# Designing a nanobody against toluene monooxygenase

A leucine on a β-strand offers a binder both a greasy side chain to lean against and a backbone to hydrogen-bond with. It belongs to the target, toluene monooxygenase from Pseudonocardiaceae, whose sequence here may represent a single domain. The binder is a 116-residue nanobody. All structures are computed, and every effect on binding is a model's judgment of the interface rather than a measurement.

Target sequence: MTDVTHEPQLVPLNGIFADDYSQLLIPVMSDDTLAVVAEKIAHHSEGKRVRKRDKAKVVYHEGRKVPMHLTVAEAGIGPLDHVRVDYED

Starting nanobody: QVQLQESGGGLVQAGGSLRLSCVASGRSSRIGATVWFRQAPGKERKFVAAITDTNTLYAESVKGRFTISRDNAKNTVHLQMNSLKPEDTAVYYCHSKLKYDYGKYWGKGTQVTVSS

Here is the predicted structure of the unmutated complex.
Amino acid sequence: MTDVTHEPQLVPLNGIFADDYSQLLIPVMSDDTLAVVAEKIAHHSEGKRVRKRDKAKVVYHEGRKVPMHLTVAEAGIGPLDHVRVDYED
Amino acid sequence: QVQLQESGGGLVQAGGSLRLSCVASGRSSRIGATVWFRQAPGKERKFVAAITDTNTLYAESVKGRFTISRDNAKNTVHLQMNSLKPEDTAVYYCHSKLKYDYGKYWGKGTQVTVSS
Repeated sequence: MTDVTHEPQLVPLNGIFADDYSQLLIPVMSDDTLAVVAEKIAHHSEGKRVRKRDKAKVVYHEGRKVPMHLTVAEAGIGPLDHVRVDYED
Repeated sequence: QVQLQESGGGLVQAGGSLRLSCVASGRSSRIGATVWFRQAPGKERKFVAAITDTNTLYAESVKGRFTISRDNAKNTVHLQMNSLKPEDTAVYYCHSKLKYDYGKYWGKGTQVTVSS
């Protein structure tokens, strides 16, 4: 199916940041990059339950690191998927 | 197997209210998270509201008018829709992730029609 008129859609994700075991339902857009997604997920607990670090973030989906330049749609991330964000080691 | 069933749709005048329900049944069917989507004829399916153990989310177009809630004892999620407008007319689908499997499930949809 070709989506020549496809518009960005809100995608609710189950987000987890670093060692924070609390999942939070985070609204992202299908055309957000994973870099943007990482910051949206981190916003919940960075500088609170999770100590802020001066390092770049990485995103995991289905146990695999996902290139940060991909959009949510390009990465095949769908509603209610679990997305884990961490600092690079 | 696991089944989701929506109910509560119908025809209502603008300004009226409807309460949708989404019930999960089957072995190991305990709901963990639910999203309501809606789809108007000829348009893409769009997010309406979602609920998990931790929080809720609403599309901007429904905030203040719709309330999502859950009844864990009945394994049911509700969408209370108040101050309905003609633009709320759509088929409403529930989409749930269960607590004890990786599967995500769709209901068959319930029609909501709001007339002037």

Residues are numbered sequentially along each chain, not by an antibody scheme. That leucine is the target's Leu25, and the nanobody's second binding loop, CDR2, lies against it. CDR1, CDR3 and the framework meet the target's loop from Pro79 to Asp81, while other contacts reach the strands bearing Pro12 and His82. Each design swaps nanobody residues in the parent, the best design so far, and is compared with it.

## Design 1

Q: What does Asn55Gln + Lys97Met do to the starting nanobody?

A: It is predicted to bind better, and becomes the parent. In CDR2, Gln55 keeps the asparagine's contact with the target's Leu25 and its hydrogen bond to that backbone. In CDR3, Lys97 rests against the target's His82, whereas Met97 also reaches Leu80. An uncharged, greasy side chain plausibly suits this leucine, but the swaps arrive together and neither can claim the credit.

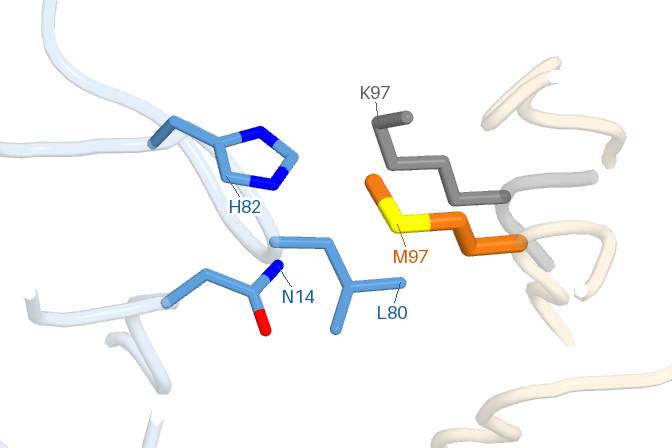
Lys97Met near the target's Asn14, Leu80 and His82, with the old side chain gray, the new one orange and target residues blue. Only one of the repeated predictions is pictured each time, with dashes for its possible hydrogen bonds; the text goes by what most predictions agree on, which may be fewer bonds.

## Design 2

Q: How does Thr52Glu + Lys104Tyr fare?

A: It brings a large predicted loss, and the model cannot place the nanobody reliably. In the parent, CDR2's Thr52 touches the target's Leu25, while CDR3's Lys104 lies against Leu80 and forms a salt bridge with Asp81. Tyrosine cannot keep that charge pairing, and glutamate adds negative charge facing an already acidic target. Either could be responsible.

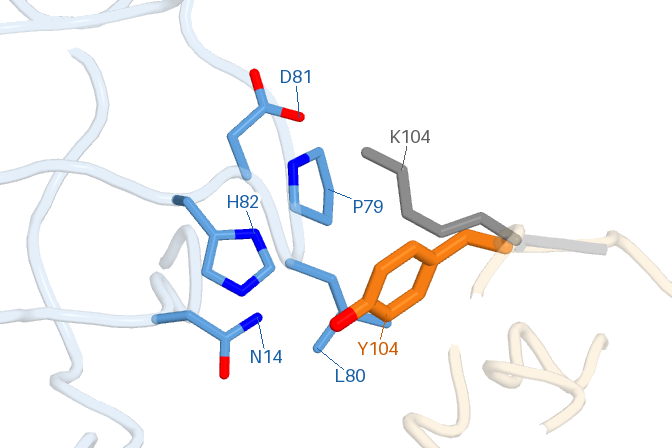
Lys104Tyr, laid onto the parent's pose, near the target's Asn14, Pro79, Leu80, Asp81 and His82.

## Design 3

Q: What follows from Ser28Gly in CDR1?

A: Predicted binding is essentially unchanged, so the parent stays. Neither serine nor glycine makes lasting contact with the target, which probably explains why the side chain can go.

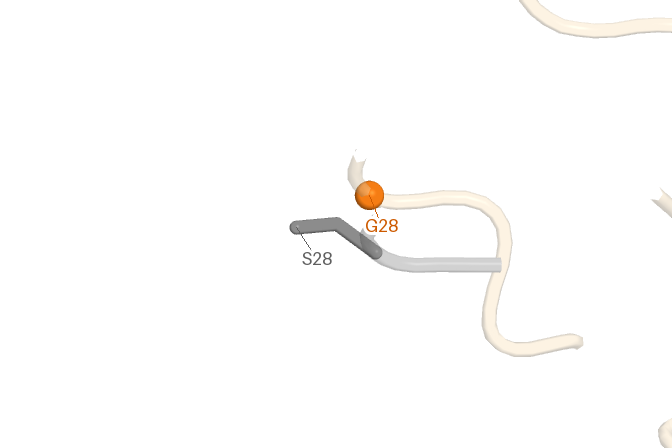
Ser28Gly, with no target residue close enough to draw.

## Design 4

Q: How does Leu57Tyr + His95Thr compare with the parent?

A: It underperforms badly in silico, with no trustworthy pose. CDR2's Leu57 normally nestles against the target's Leu25 and Pro27, and CDR3's His95 only grazes Pro79 and Leu80. A larger, more polar ring may fit poorly on the nonpolar patch that leucine covers, although the histidine swap could also contribute.

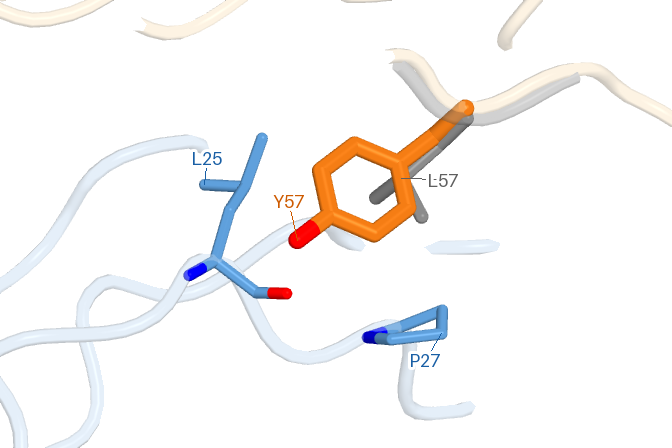
Leu57Tyr, superimposed on the parent's pose, beside the target's Leu25 and Pro27.

## Design 5

Q: What happens with Ala33Gly + Leu57Pro?

A: The pair is predicted to destabilize the complex severely, leaving its arrangement uncertain. CDR1's Ala33 only brushes the target's Leu80 in the parent, and glycine removes even that methyl group. Proline at 57 has less reach toward the target's Leu25 and Pro27 and also constrains the backbone. Lost packing and an altered loop shape are both possible causes.

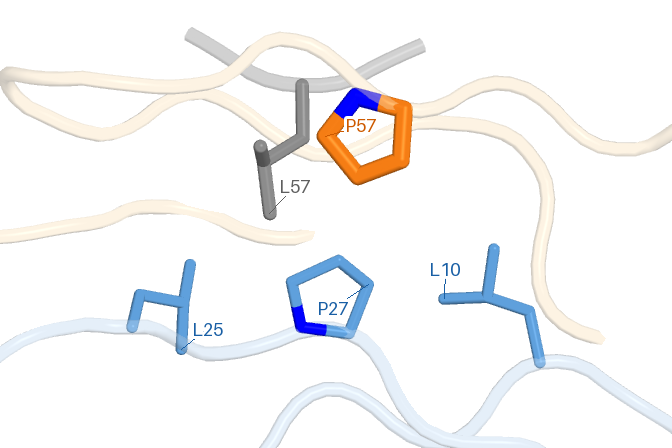
Leu57Pro with the target's Leu10, Leu25 and Pro27.

## Design 6

Q: What is the effect of Ala50Ile + Leu57Ala, both in CDR2?

A: The predicted loss is large, and no dependable binding pose emerges. Position 50, at the fringe of the target's Leu25, gains bulk, while position 57 gives up most of the side chain that covers Leu25 and Pro27. Nonpolar volume apparently cannot simply be moved from one place to the other.

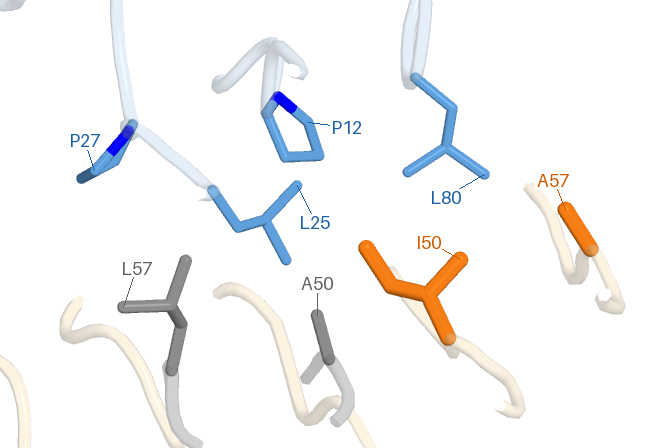
Ala50Ile + Leu57Ala among the target's Pro12, Leu25, Pro27 and Leu80.

## Design 7

Q: Where does Gln55Lys + Leu57Phe leave the complex?

A: It is predicted to bind far worse, again without a reliable pose. Lysine replaces the amide that bonds to the backbone of the target's Leu25. Phenylalanine keeps position 57 nonpolar but makes it broad and flat. The repeated losses suggest that leucine's shape matters against Leu25 and Pro27, yet every replacement of it comes with a second swap.

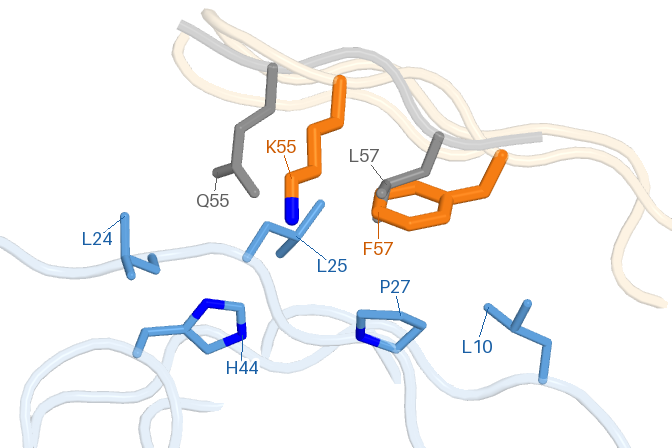
Gln55Lys + Leu57Phe with the target's Leu10, Leu24, Leu25, Pro27 and His44.

## Design 8

Q: What does Gln55Thr do on its own?

A: It is predicted to diminish binding. Threonine still touches the target's Leu25, but the hydrogen bond to that backbone disappears. Its short, branched side chain probably cannot deliver a polar group where glutamine does, which suggests that contact alone is not enough here.

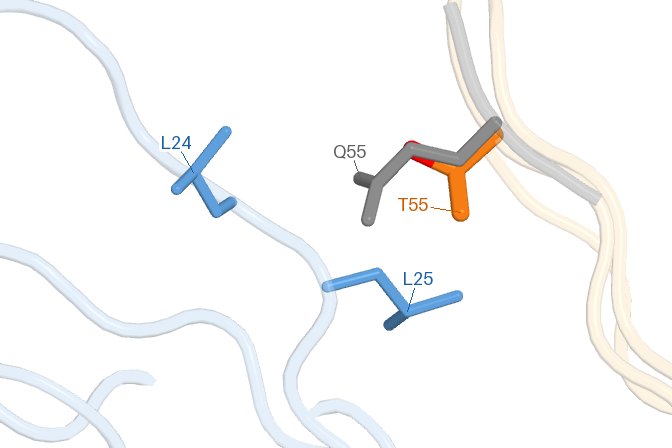
Gln55Thr beside the target's Leu24 and Leu25.

## Design 9

Q: How does the nanobody respond to Thr52Tyr + Tyr102Lys?

A: It underperforms the parent in silico. Tyr52 keeps the threonine's contact with the target's Leu25, and nearby Gln55 now reaches Leu24. In CDR3, Tyr102 lies against the target's His82, which Lys102 scarcely meets. The weaker contact there or the rigid ring at 52 could explain the loss, and this pair does not separate them.

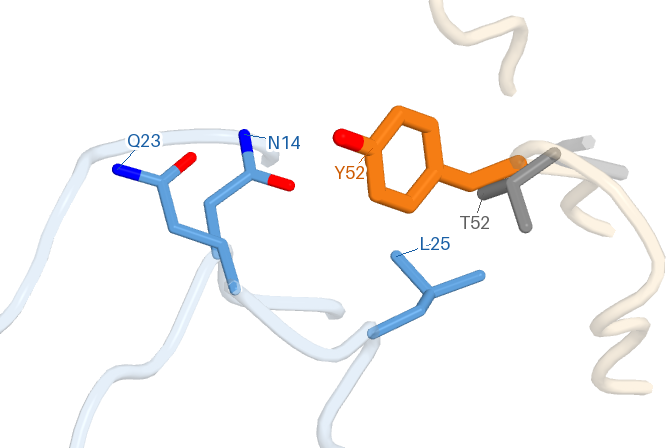
Thr52Tyr near the target's Asn14, Gln23 and Leu25.

## Design 10

Q: What comes of Val35Ile + Tyr102Gln?

A: The two designs perform about equally in silico, and the parent is kept. In CDR1, Ile35 contacts the target's Pro12 and Leu80 just as valine does, so an extra carbon seems to fit. Gln102 only skims the target's His82, and the nanobody's Leu57 slips away from Pro27, with no evident net cost.

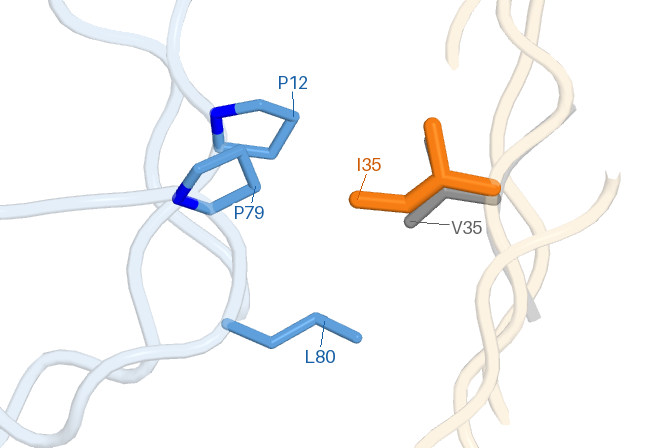
Val35Ile with the target's Pro12, Pro79 and Leu80.

## Design 11

Q: What does Tyr102Asp do by itself?

A: It is neutral for predicted binding and is not carried forward. Aspartate makes no steady target contact, so the tyrosine's contact with the target's His82 appears dispensable. This shifts suspicion in Design 9 toward Tyr52, although lysine at 102 is not tested alone.

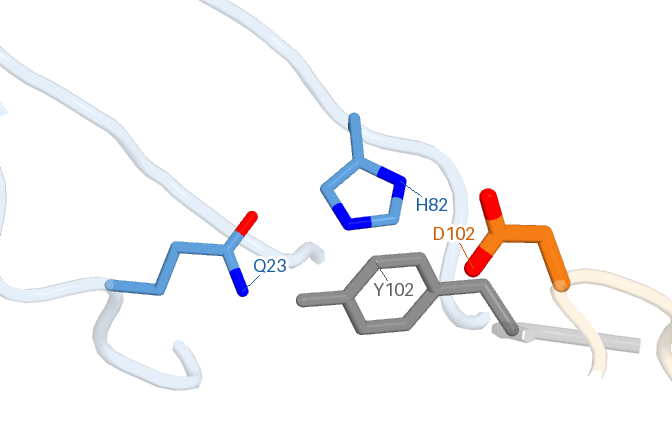
Tyr102Asp near the target's Gln23 and His82.

## Design 12

Q: How does Ala33Val + Ser96Trp turn out?

A: It is predicted to diminish binding sharply, and the model finds no convincing pose. CDR1's Ala33 and CDR3's Ser96 both sit at the edge of the target's Leu80, and both swaps add bulk. Crowding is a reasonable guess, since a light contact need not mean spare room.

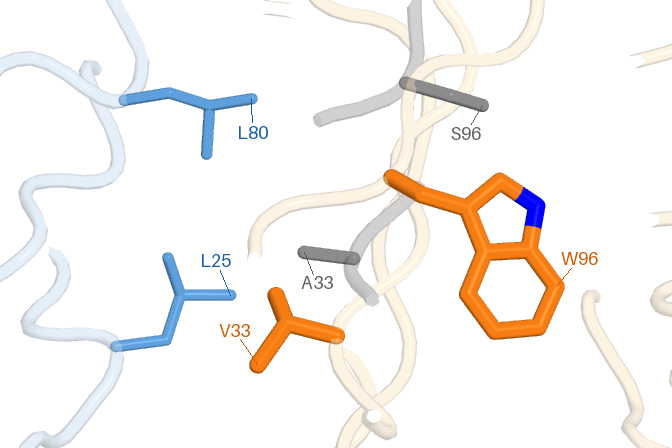
Ala33Val + Ser96Trp with the target's Leu25 and Leu80.

## Design 13

Q: What does Ala33Leu do alone?

A: It causes a large predicted loss. Leu33 reaches both Leu25 and Leu80 of the target, which looks attractive, but the nanobody's Met97 loses its contact with Leu80. The larger side chain may wedge into the interface and disturb its neighbors. With no partner swap involved, the cost belongs to position 33.

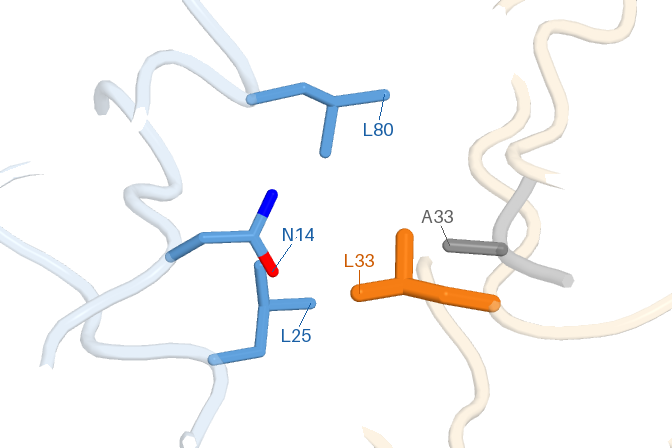
Ala33Leu among the target's Asn14, Leu25 and Leu80.

## Design 14

Q: How does Thr52Lys compare with the parent?

A: It outperforms the parent in silico and takes its place. Lysine keeps the contact with the target's Leu25, extends to Asn14 and hydrogen-bonds to the backbone of Gln23. Elsewhere in CDR2, Ala50 and Leu57 now meet the target's Pro12, and Gln55 meets Leu24. A flexible carbon chain ending in a positive hydrogen-bond donor plausibly suits this spot better than acidic glutamate or rigid tyrosine.

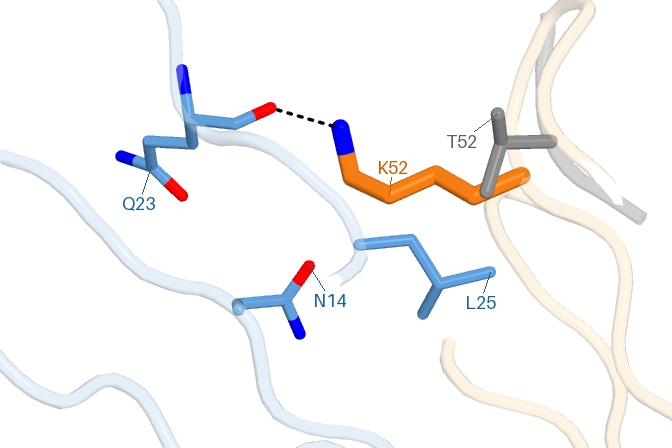
Thr52Lys with the target's Asn14, Gln23 and Leu25.

## Design 15

Q: What results from Tyr58His + Tyr102Leu?

A: Predicted binding holds level, and the parent remains. CDR2's Tyr58 only grazes the target's Leu10, and histidine has no lasting contact. Leu102 makes just a glancing contact with the target's His82. The framework's Glu44 also stops resting against the target's His6, and Lys52 loses its bond to Gln23, so that bond alone may not account for the lysine's benefit.

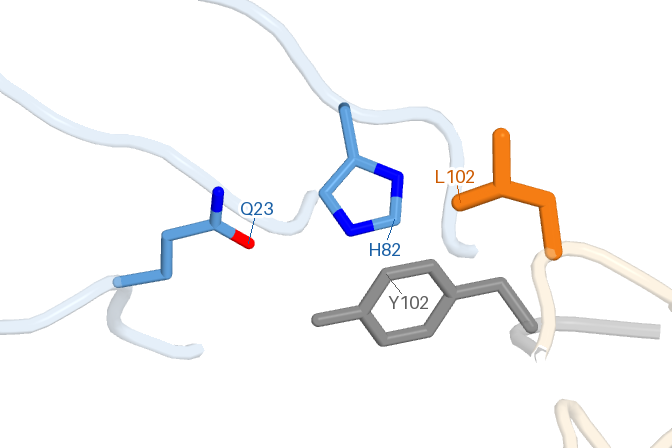
Tyr102Leu near the target's Gln23 and His82.

## Design 16

Q: What is the outcome of Thr34Ser in CDR1?

A: There is no appreciable predicted gain or loss, so the swap is left behind. Although it lies between the contacting residues 33 and 35, position 34 has no steady hold on the target with either side chain. Removing its methyl group seems to leave the interface alone.

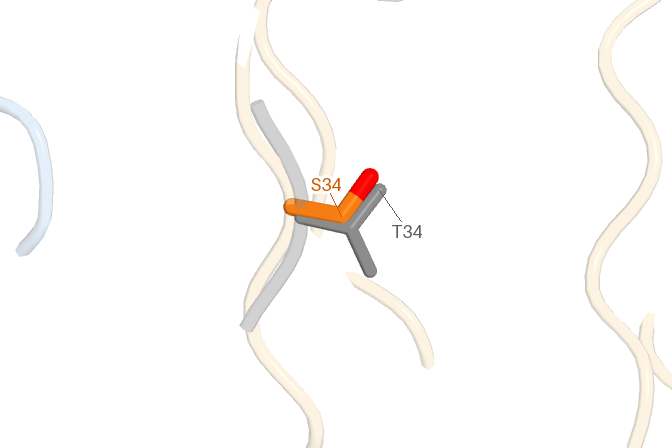
Thr34Ser, with no part of the target near enough to show.

## Design 17

Q: What happens when Gln55Asn + Met97Lys restores two starting residues?

A: The reversal is predicted to destabilize the complex. Asn55 still touches the target's Leu25 but lacks glutamine's backbone hydrogen bond and Leu24 contact, and Glu44 again eases off the target's His6. Lys97 contacts both Leu80 and His82 of the target, even adding a hydrogen bond to His82. The contacts therefore point toward position 55, though the swaps remain unseparated.

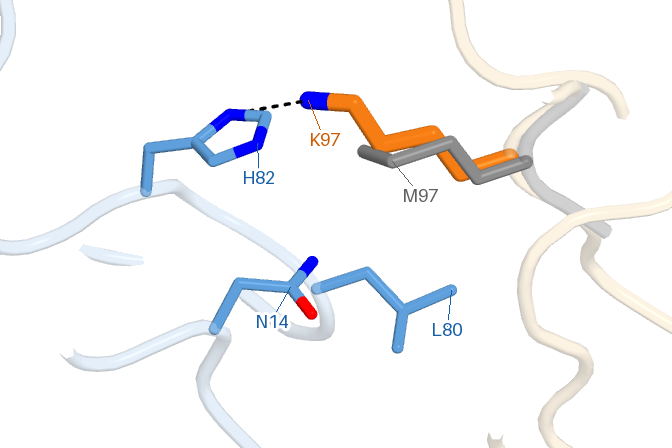
Met97Lys with the target's Asn14, Leu80 and His82.

## Design 18

Q: How does Ile51Phe in CDR2 fare?

A: It ties with the parent in silico and is not adopted. Both side chains only brush the target's Leu25, so the ring seems to add little at the interface. The nanobody's Glu44 gains a contact with the target's Gln9, without a clear predicted benefit.

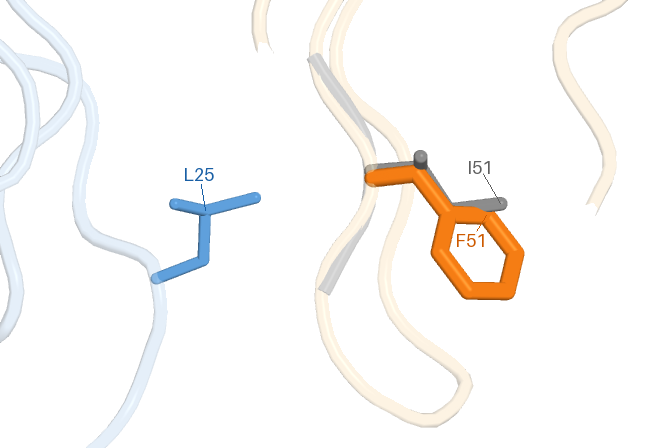
Ile51Phe near the target's Leu25.

## The resulting nanobody

The overall best is Design 14, which carries Thr52Lys + Asn55Gln + Lys97Met. It is predicted to bind better than the starting nanobody, and its interface is modelled with confidence.

Final sequence: QVQLQESGGGLVQAGGSLRLSCVASGRSSRIGATVWFRQAPGKERKFVAAIKDTQTLYAESVKGRFTISRDNAKNTVHLQMNSLKPEDTAVYYCHSMLKYDYGKYWGKGTQVTVSS

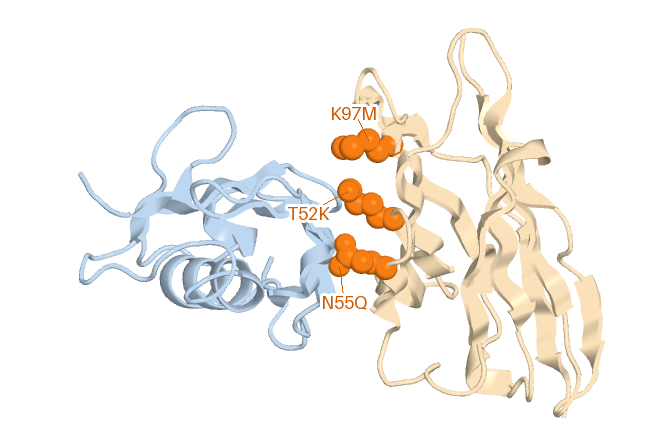
The whole final complex, with the target pale blue, the nanobody pale orange and side chains that differ from the start as orange spheres.

## What this target wants from a binder

The predictions favor a CDR2 fitted closely around the target's Leu25. Position 52 does best with lysine, long enough to reach Asn14 and the Gln23 backbone. Position 55 favors glutamine, whose amide bonds to the Leu25 backbone. Leucine at 57 covers Pro12, Leu25 and Pro27, and is best kept, although the evidence comes only from paired swaps.

Around the target's Leu80, they favor alanine at 33 and a branched nonpolar residue at 35, with methionine at 97 supported only alongside Gln55. The final model also sets the framework's Phe37 against the target's Pro79, and Phe47 against Leu10 and Pro12. Lys104 pairs with the target's Asp81, Lys46 with Glu7, and Glu44 hydrogen-bonds to His6, but none of these nanobody residues is tested singly.

Positions 28, 34, 51, 58 and 102 appear to tolerate some change. The clearest things to avoid are bulk at 33 and a short side chain that loses the hydrogen bond at 55. Paired swaps also caution against glutamate or tyrosine at 52, bulk at 50 or 96, and removing the charge at 104. Added contacts can accompany a predicted loss, so each needs to fit with its neighbors.